# Shaping a minibinder against an NADPH-dependent FMN reductase

The target was an NADPH-dependent FMN reductase from Actinomycetes: MTNKPKIGIVLGSVREVRLGEQIAQWVLEHARARGDADYTIIDVKSFDLPLFTSQVPPMMANKQYDDPRVQAWSDAIDSQDGFVFVTSEYDHGIPGAFKNATDHLFSEFQNKTVGFVGYSGDGAIRAVEQWRTVLGSWSMHVVYPPVQLILVTDTTADMATFTPVDRRDVQLAETLDAVVASIAARQG

The starting design was a helical minibinder of 67 residues: MSVSEATDAFIDGLGPDLSEEDRADIRRALREKYGVATPEDVVEYAVEMADRGRFPEALAAVREAAR

Computed backbone of the complex, before any changes:
């Protein structure tokens, strides 16, 4: 394989002012410095996805959708070899808008690699565990460990600015190493 | 109740699976970034965070420990 793998950093937050956006940029900056893959941010908010209401299961859609917003989302996901999900946690669970985005698709994710960067009071560990259940049902290769970003330590006092402690760089590298290794194992 | 005990109750309320390194960093952040010095400061911080919709279980944990 002469081409670098493509890895989408999926920014799950759809809030107007987003800590997740700063976190995704931090992931992108460190990831690109590695030179081992083509990394891009895939921003869920930018697709303006409708609520999933289709009577046809996504596994039957064959990556073709009537709504051009869903088609654009499908194309962005389908073009990747693997993912890093940047996810918060709402009420101990997967944020609704992010879950809705994944509800639209199936084969675009199937058999691909995913790693996690979670952020909350405890690094969104409950949401990440729920993601593992959801994405595992699609035969995705979920890598370990996740990055657990802690709001008390990894932000400014007003929690408006992401300021990670130094060891987060090492933790991110471990997650990205696992993602790249998993993709390589699948492809070769 | 000591500030250390109040702080540990707060951290326990954030989540049960935090690493020792993260726990130590949270203690340092509360002391150095948030100015927590007394058990009352921990309660005040936890109340302020809960009023912003953050960490309500941590507030509950500190209040229970203070009984």
């Amino acid at each position: 394989m002469t081409n670098k793998p493509k890895i989408g950093i999926v920014l799950g937050s759809v809030r107007e002012v987003r800590l997740g956006e700063q976190i995704a940029q931090w992931v992108l900056e460190h990831a690109r410095a590695r030179g081992d893959a083509d990394y891009t941010i895939i921003d869920v908010k930018s697709f303006d996805l409708p609520l999933f209401t289709s009577q046809v299961p996504p596994m039957m859609a064959n990556k073709q959708y009537d709504d051009p917003r869903v088609q654009a989302w499908s194309d962005a996901i389908d073009s990747q070899d693997g993912f890093v999900f940047v996810t918060s946690e709402y009420d101990h669970g997967i944020p609704g808008a992010f879950k809705n985005a994944t509800d639209h698709l199936f084969s675009e994710f199937q058999n691909k690699t995913v790693g996690f960067v979670g952020y909350s009071g405890d690094g969104a560990i409950r949401a990440v565990e729920q993601w593992r259940t959801v994405l595992g049902s699609w035969s995705m290769h979920v890598v370990y460990p996740p990055v657990q970003l802690i709001l008390v330590t990894d932000t400014t006092a007003d929690m408006a600015t992401f300021t990670p402690v130094d060891r987060r760089d090492v933790q991110l590298a471990e997650t990205l190493d696992a993602v790249v290794a998993s993709i390589a194992a699948r492809q070769g | 109740m000591s500030v250390s005990e109040a702080t540990d109750a707060f951290i326990d309320g954030l989540g049960p699976d935090l690493s020792e390194e993260d726990r130590a960093d949270i203690r340092r952040a509360l002391r150095e970034k948030y100015g927590v010095a007394t058990p009352e400061d921990v309660v005040e911080y936890a109340v302020e965070m809960a009023d912003r919709g953050r960490f309500p279980e941590a507030l509950a944990a500190v209040r229970e420990a203070a009984r």

The site on the target included a nonpolar stretch, Ile150, Leu151 and Val152, followed by Thr153 and a loop running from Thr155 to Met159. It also took in His92, Gly121, Asp122 and the positively charged pair Arg167 and Arg168. The binder met this surface mainly with helix 2, with further contacts from its loops and helices 3 and 4.

All structures and binding outcomes were computed, and none was measured experimentally. Each candidate carried one mutation in the template, meaning the best binder design up to that point.

## Helix 2 along the target surface

The first candidate changed Leu30 to Lys in helix 2, where the leucine only grazed target Val152. Relative to the template, the mutation was predicted to make a far poorer binder, and it was discarded. The complex could no longer be modelled with confidence, so there were no new contacts to inspect. Leu30 may have occupied a snug, nonpolar space in which a charge would be costly to bury.

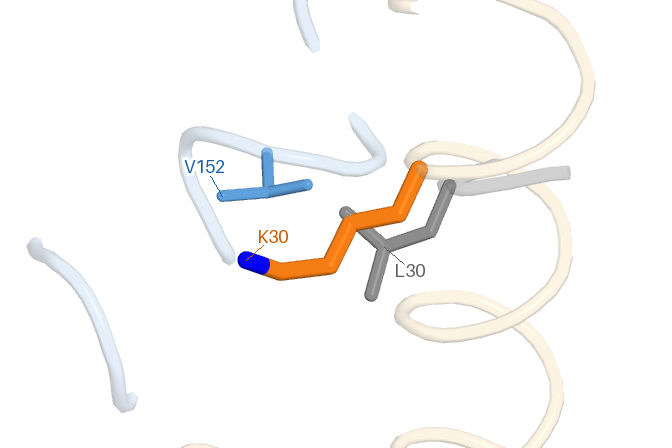
Leu30 to Lys beside target Val152, with the old side chain in gray, the new one in orange and the target in blue. The close-ups each come from a single predicted structure, whose polar contacts are dashed; the text follows the consensus of the predictions, so the two can differ.

Glu21 to Tyr altered a helix 2 residue that lay against target Arg167 and formed a backbone hydrogen bond with it. In this variant, predicted recognition of the target was about equal to that of the template, which was retained. Tyr21 kept both interactions, and binder Glu57 gained packing against target His92. A backbone bond needs no particular side chain, which probably helped the position tolerate the exchange.

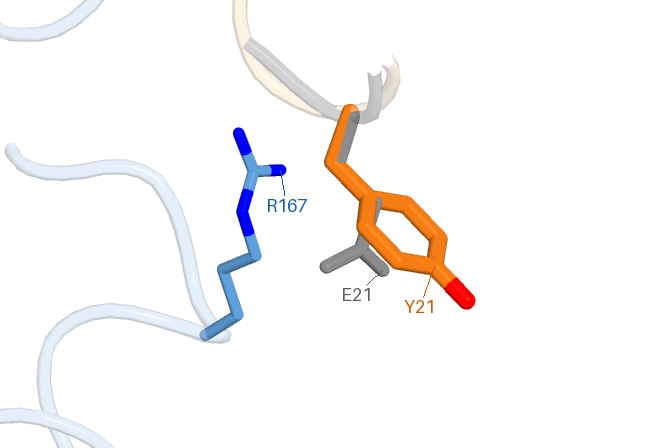
Glu21 to Tyr, shown with target Arg167.

Farther along helix 2, Lys33 to Leu replaced a side chain that hydrogen-bonded to the backbone of target Val152 and Thr155 and rested on Ala157. With leucine in place, the design was expected to bind more loosely, so lysine stayed. Leu33 had no lasting contact with the target, although binder Leu18 now met target Ile150. Leucine has no amino group to offer backbone carbonyls, and the missing bonds were the likely cost.

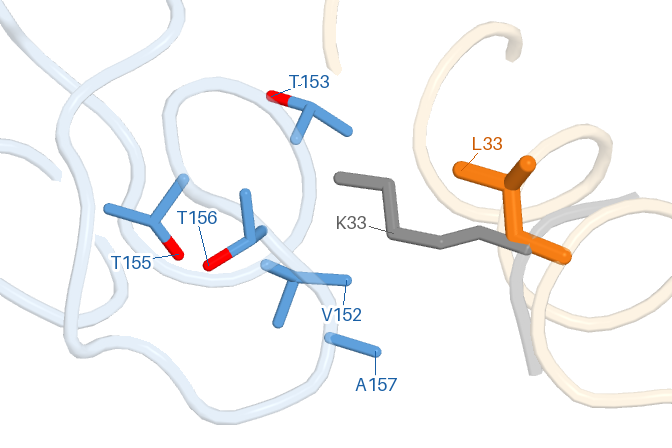
Lys33 to Leu, shown with target Val152, Thr155 and Ala157.

Leu30 to Tyr returned to the leucine at the edge of target Val152, this time with an aromatic ring. Against the template, the variant lost heavily on predicted affinity and was dropped. Again, no reliable binding arrangement emerged. Since tyrosine is uncharged, charge alone could not explain both results. More plausibly, the position needed a compact nonpolar side chain, perhaps to support the binder's own fold.

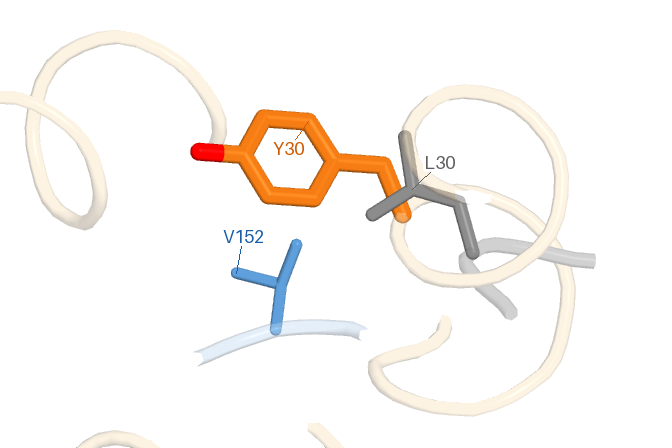
Leu30 to Tyr, shown with target Val152.

## Around target Met159, Gly121 and His92

In helix 3, Met49 to Gln exchanged a residue that leaned on target Met159 for a polar one of similar length. Engineered into the template, the mutation tightened predicted binding, and this candidate became the new template. Gln49 itself only brushed Met159. Elsewhere, binder Tyr34 gained a hydrogen bond to the backbone of target Ala157, while binder Leu18 and Glu57 settled against target Ile150 and His92, respectively. The benefit may therefore have come from a small adjustment across the interface.

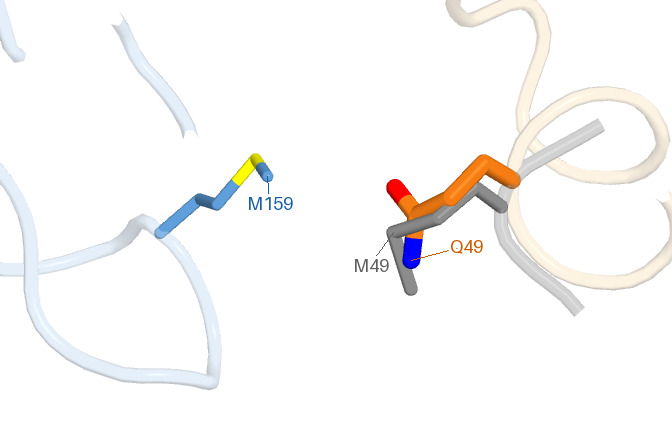
Met49 to Gln, shown with target Met159.

Leu14 to Phe enlarged a helix 1 residue that sat against target Gly121. The computed consequence was weakened binding, and the mutation was not kept. Phe14 still met Gly121 and added a backbone hydrogen bond to target Arg126. Binder Asp17 gained contact with target Ile125 and a backbone bond to Gln148, but also came close to the negatively charged Asp122, while binder Glu57 lost its hydrogen bond to target His92. Repulsion and the lost bond may have outweighed the additions.

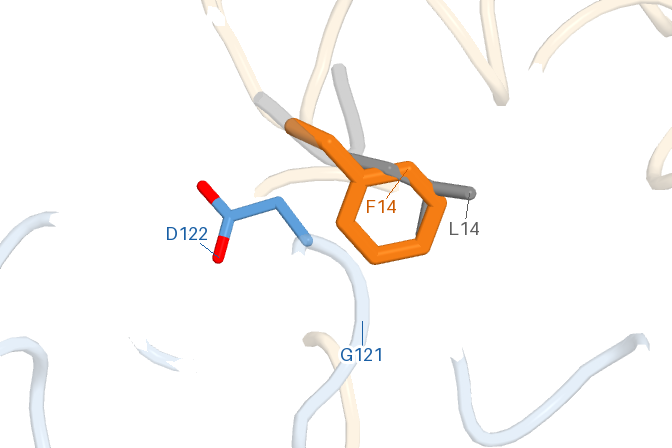
Leu14 to Phe, shown with target Gly121 and Asp122.

In the loop after helix 1, Asp17 to Tyr replaced a residue in marginal contact with target Ile125 and Gln148. Relative to the template, it made a roughly equivalent binder in the prediction and was not carried forward. Tyr17 lay against target Asp122 and Ile125 and formed a backbone hydrogen bond to Gln148, but binder Glu21 lost its backbone bond to target Arg167. The gains and the loss possibly cancelled.

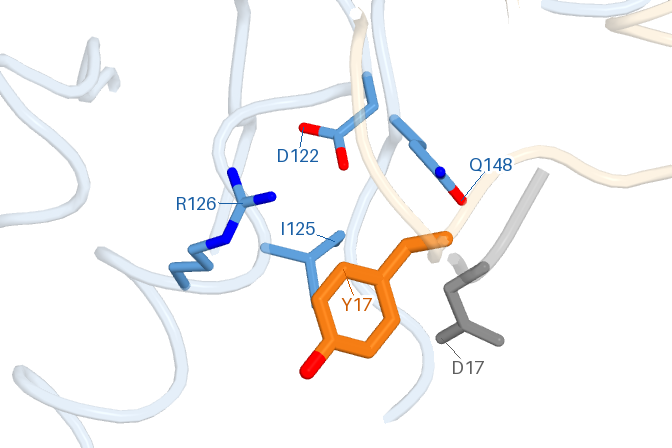
Asp17 to Tyr, shown with target Asp122, Ile125, Arg126 and Gln148.

Glu57 to Asp shortened an acidic side chain in helix 4 that both hydrogen-bonded to target His92 and pressed against it. In this variant, modelled recognition improved over the template, and Asp57 was carried forward with Gln49. The aspartate kept the hydrogen bond without the packing. Having one fewer methylene group, it may have given up less freedom of movement in making the bond, although the contacts alone did not explain the gain.

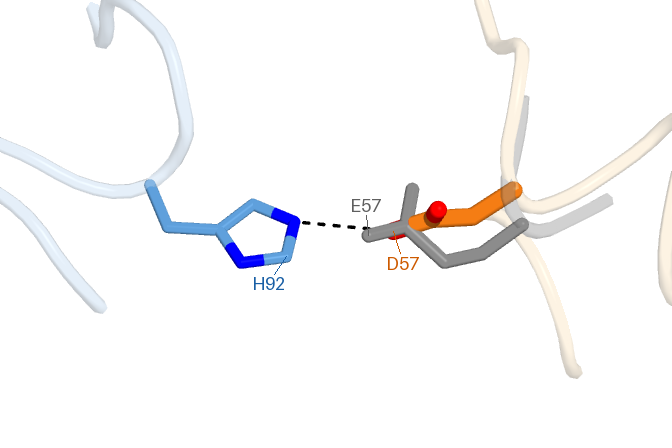
Glu57 to Asp, shown with target His92.

## The Val152 patch and its surroundings

Tyr45 to Phe removed the hydroxyl from a helix 3 ring that lightly touched target Val152 and Met159. Once the mutation was made, the design was predicted to bind more tightly, and Phe45 joined the template. The new ring retained only a glancing contact with Met159, so no added interaction accounted for the result. One possibility was that the hydroxyl had been poorly suited to its nonpolar surroundings.

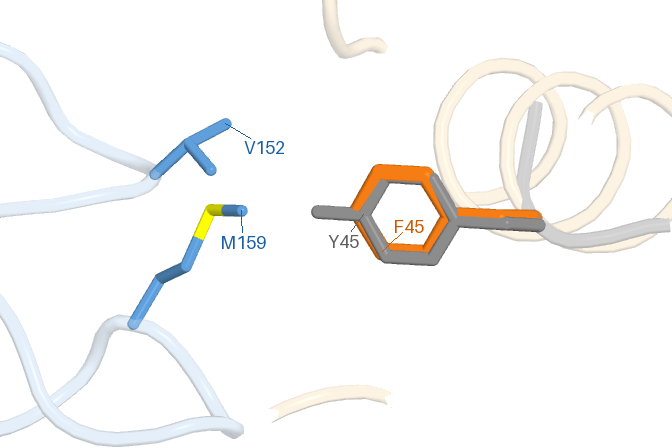
Tyr45 to Phe, shown with target Val152 and Met159.

Phe55 to Tyr added a hydroxyl to a loop residue nestled among target Gly121, Leu151, Val152 and Met159. Against the template, the variant lost on computed affinity and was set aside. Tyr55 no longer met Leu151 but kept the other contacts, and binder Lys33 gained a hydrogen bond to the backbone of target Thr153. The hydroxyl probably fitted badly in this hydrophobic patch and shifted the ring.

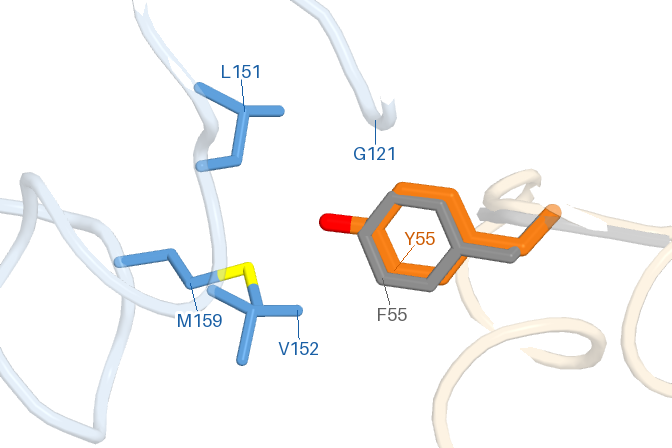
Phe55 to Tyr, shown with target Gly121, Leu151, Val152 and Met159.

Asp17 to Ala trimmed the loop residue that, in the current template, only skimmed target Gln148. Built into that template, the mutation left predicted binding about the same, and aspartate was retained. Ala17 made contact with target Ile125. With both tyrosine and alanine proving neutral, the position appeared to place little demand on size or charge.

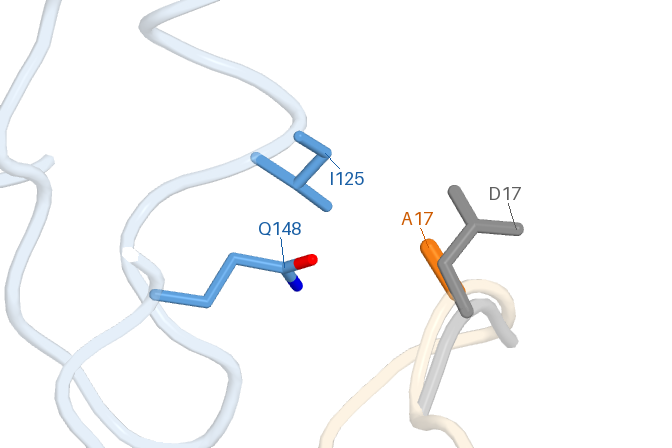
Asp17 to Ala, shown with target Ile125 and Gln148.

Ala29 to Glu put a longer, charged side chain in helix 2, where alanine had fitted against target Val152 and Thr153. The predicted consequence was essentially preserved binding, and the template stood. Glu29 kept the Val152 contact, but neither it nor binder Ile26 now rested on Thr153. The flexible glutamate may have turned its charge toward solvent while its nonpolar stem covered the valine.

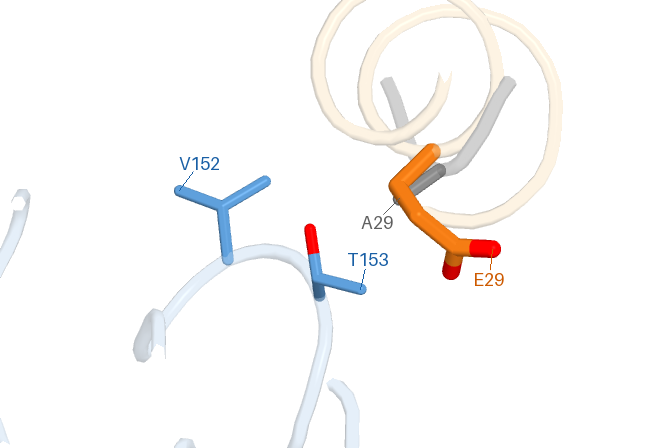
Ala29 to Glu, shown with target Val152 and Thr153.

Phe55 to Gln substituted a polar amide for the ring that contacted target Gly121, Leu151, Val152 and Met159. Relative to the template, this made a poorer binder in the model, so phenylalanine remained. Gln55 reached only Gly121, and target Val152 lost its contact with binder Ile26 while gaining one with Phe45. Together with the tyrosine result, this suggested that the patch preferred a large, wholly nonpolar side chain.

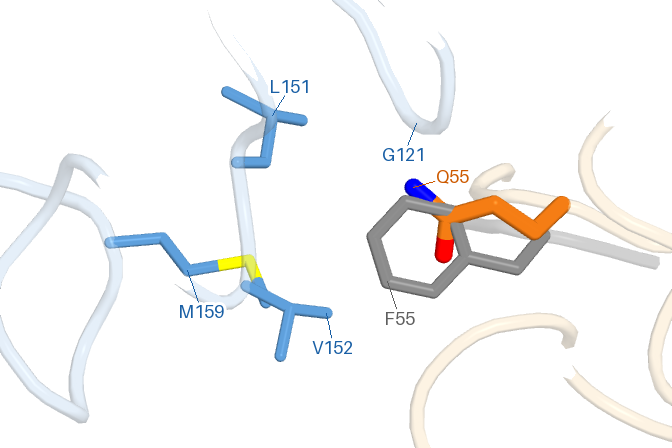
Phe55 to Gln, shown with target Gly121, Leu151, Val152 and Met159.

## The arginine pair and binder helix 1

Glu21 to Asp shortened a helix 2 residue that by now formed a salt bridge with target Arg167, besides its packing and backbone hydrogen bond. In this variant, predicted recognition roughly matched that of the template, which was left unchanged. Asp21 kept only the backbone bond. Glutamate, tyrosine and aspartate all shared that bond, so the side-chain interactions seemed to add little.

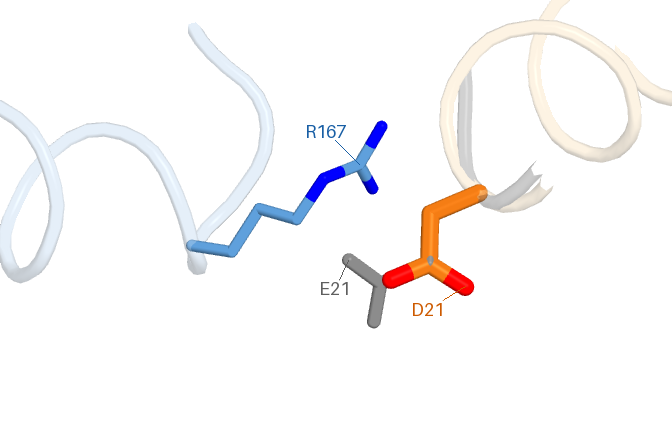
Glu21 to Asp, shown with target Arg167.

Ala6 to Leu added bulk at a helix 1 position with no persistent target contact. With leucine installed, the design was expected to bind much as before, and the mutation was not taken up. Leu6 also stayed clear of the target, which was presumably why the change mattered so little.

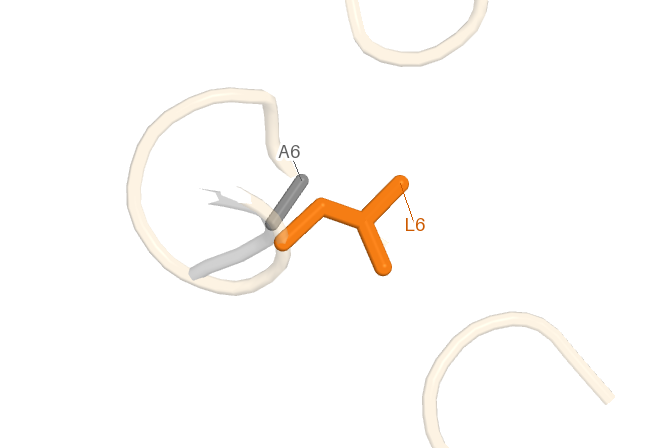
Ala6 to Leu, with no target residue near enough to be drawn.

Also in helix 1, Phe10 to Leu replaced a ring that just reached target Val152. Against the template, the variant about tied on predicted affinity, and phenylalanine was kept. Leu10 made no consistent target contact, while binder Pro16 came to rest against target Arg126. The ring's faint contact was apparently dispensable, and leucine may have preserved enough hydrophobic packing within the binder.

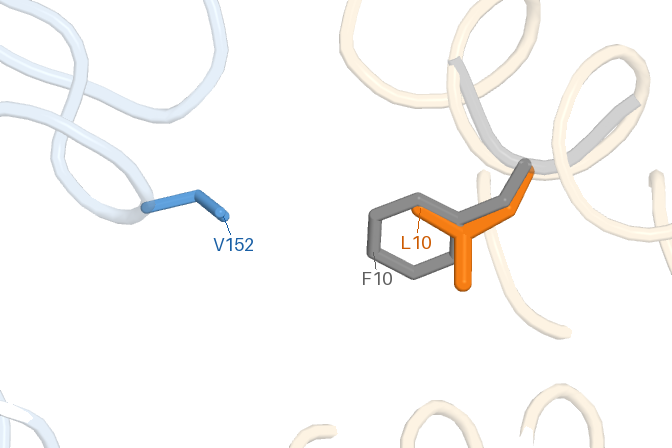
Phe10 to Leu, shown with target Val152.

Asp22 to Asn neutralized a helix 2 residue that formed salt bridges with target Arg167 and Arg168. Introduced into the template, the mutation roughly preserved computed binding and was not adopted. Asn22 hydrogen-bonded to both arginines. Water screens exposed charges, so these bonds may have been worth nearly as much as the salt bridges they replaced.

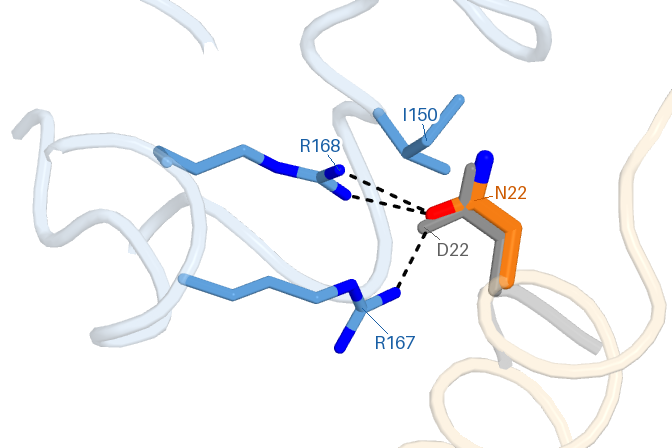
Asp22 to Asn, shown with target Ile150, Arg167 and Arg168.

## The interface as a whole

The best design combined Tyr45 to Phe, Met49 to Gln and Glu57 to Asp. It was predicted to bind far better than the starting design, and its interface was modelled with confidence.

Its sequence was: MSVSEATDAFIDGLGPDLSEEDRADIRRALREKYGVATPEDVVEFAVEQADRGRFPDALAAVREAAR

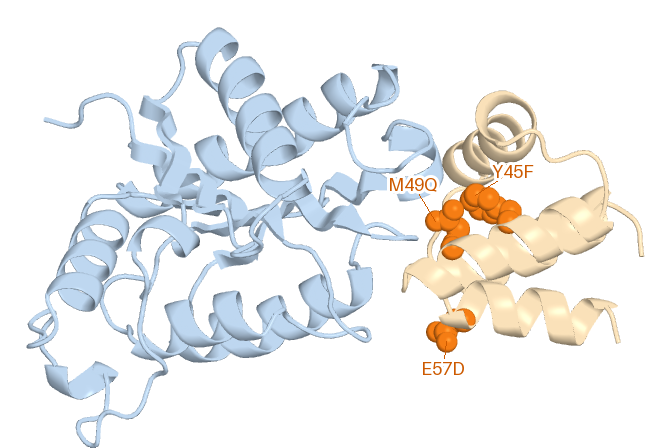
The final complex, with the target in pale blue, the binder in pale orange and the side chains that differ from the start as orange spheres.

The predictions favored a binder that covered the target's Ile150 to Val152 stretch with nonpolar side chains. Binder Ile26, Ala29, Leu30 and Phe55 gathered around Val152, with Leu18 against Ile150, although positions 18 and 26 were never varied. Beside this patch, the models favored a long hydrogen-bond donor, Lys33, for the target's backbone, and leucine over phenylalanine at binder position 14. They also preferred phenylalanine at 45 and glutamine at 49, both near target Met159, and the short acid Asp57 opposite target His92.

Binder Glu21, Asp22 and the untested Asp25 engaged the target's arginines, yet the charge at either 21 or 22 could be removed singly with little predicted effect. Positions 6, 10, 17 and 29 likewise tolerated the substitutions tried. The changes to avoid, according to the predictions, were a charged or bulky polar residue at 30, a polar group at 55, a large ring at 14 and the loss of the hydrogen-bond donor at 33.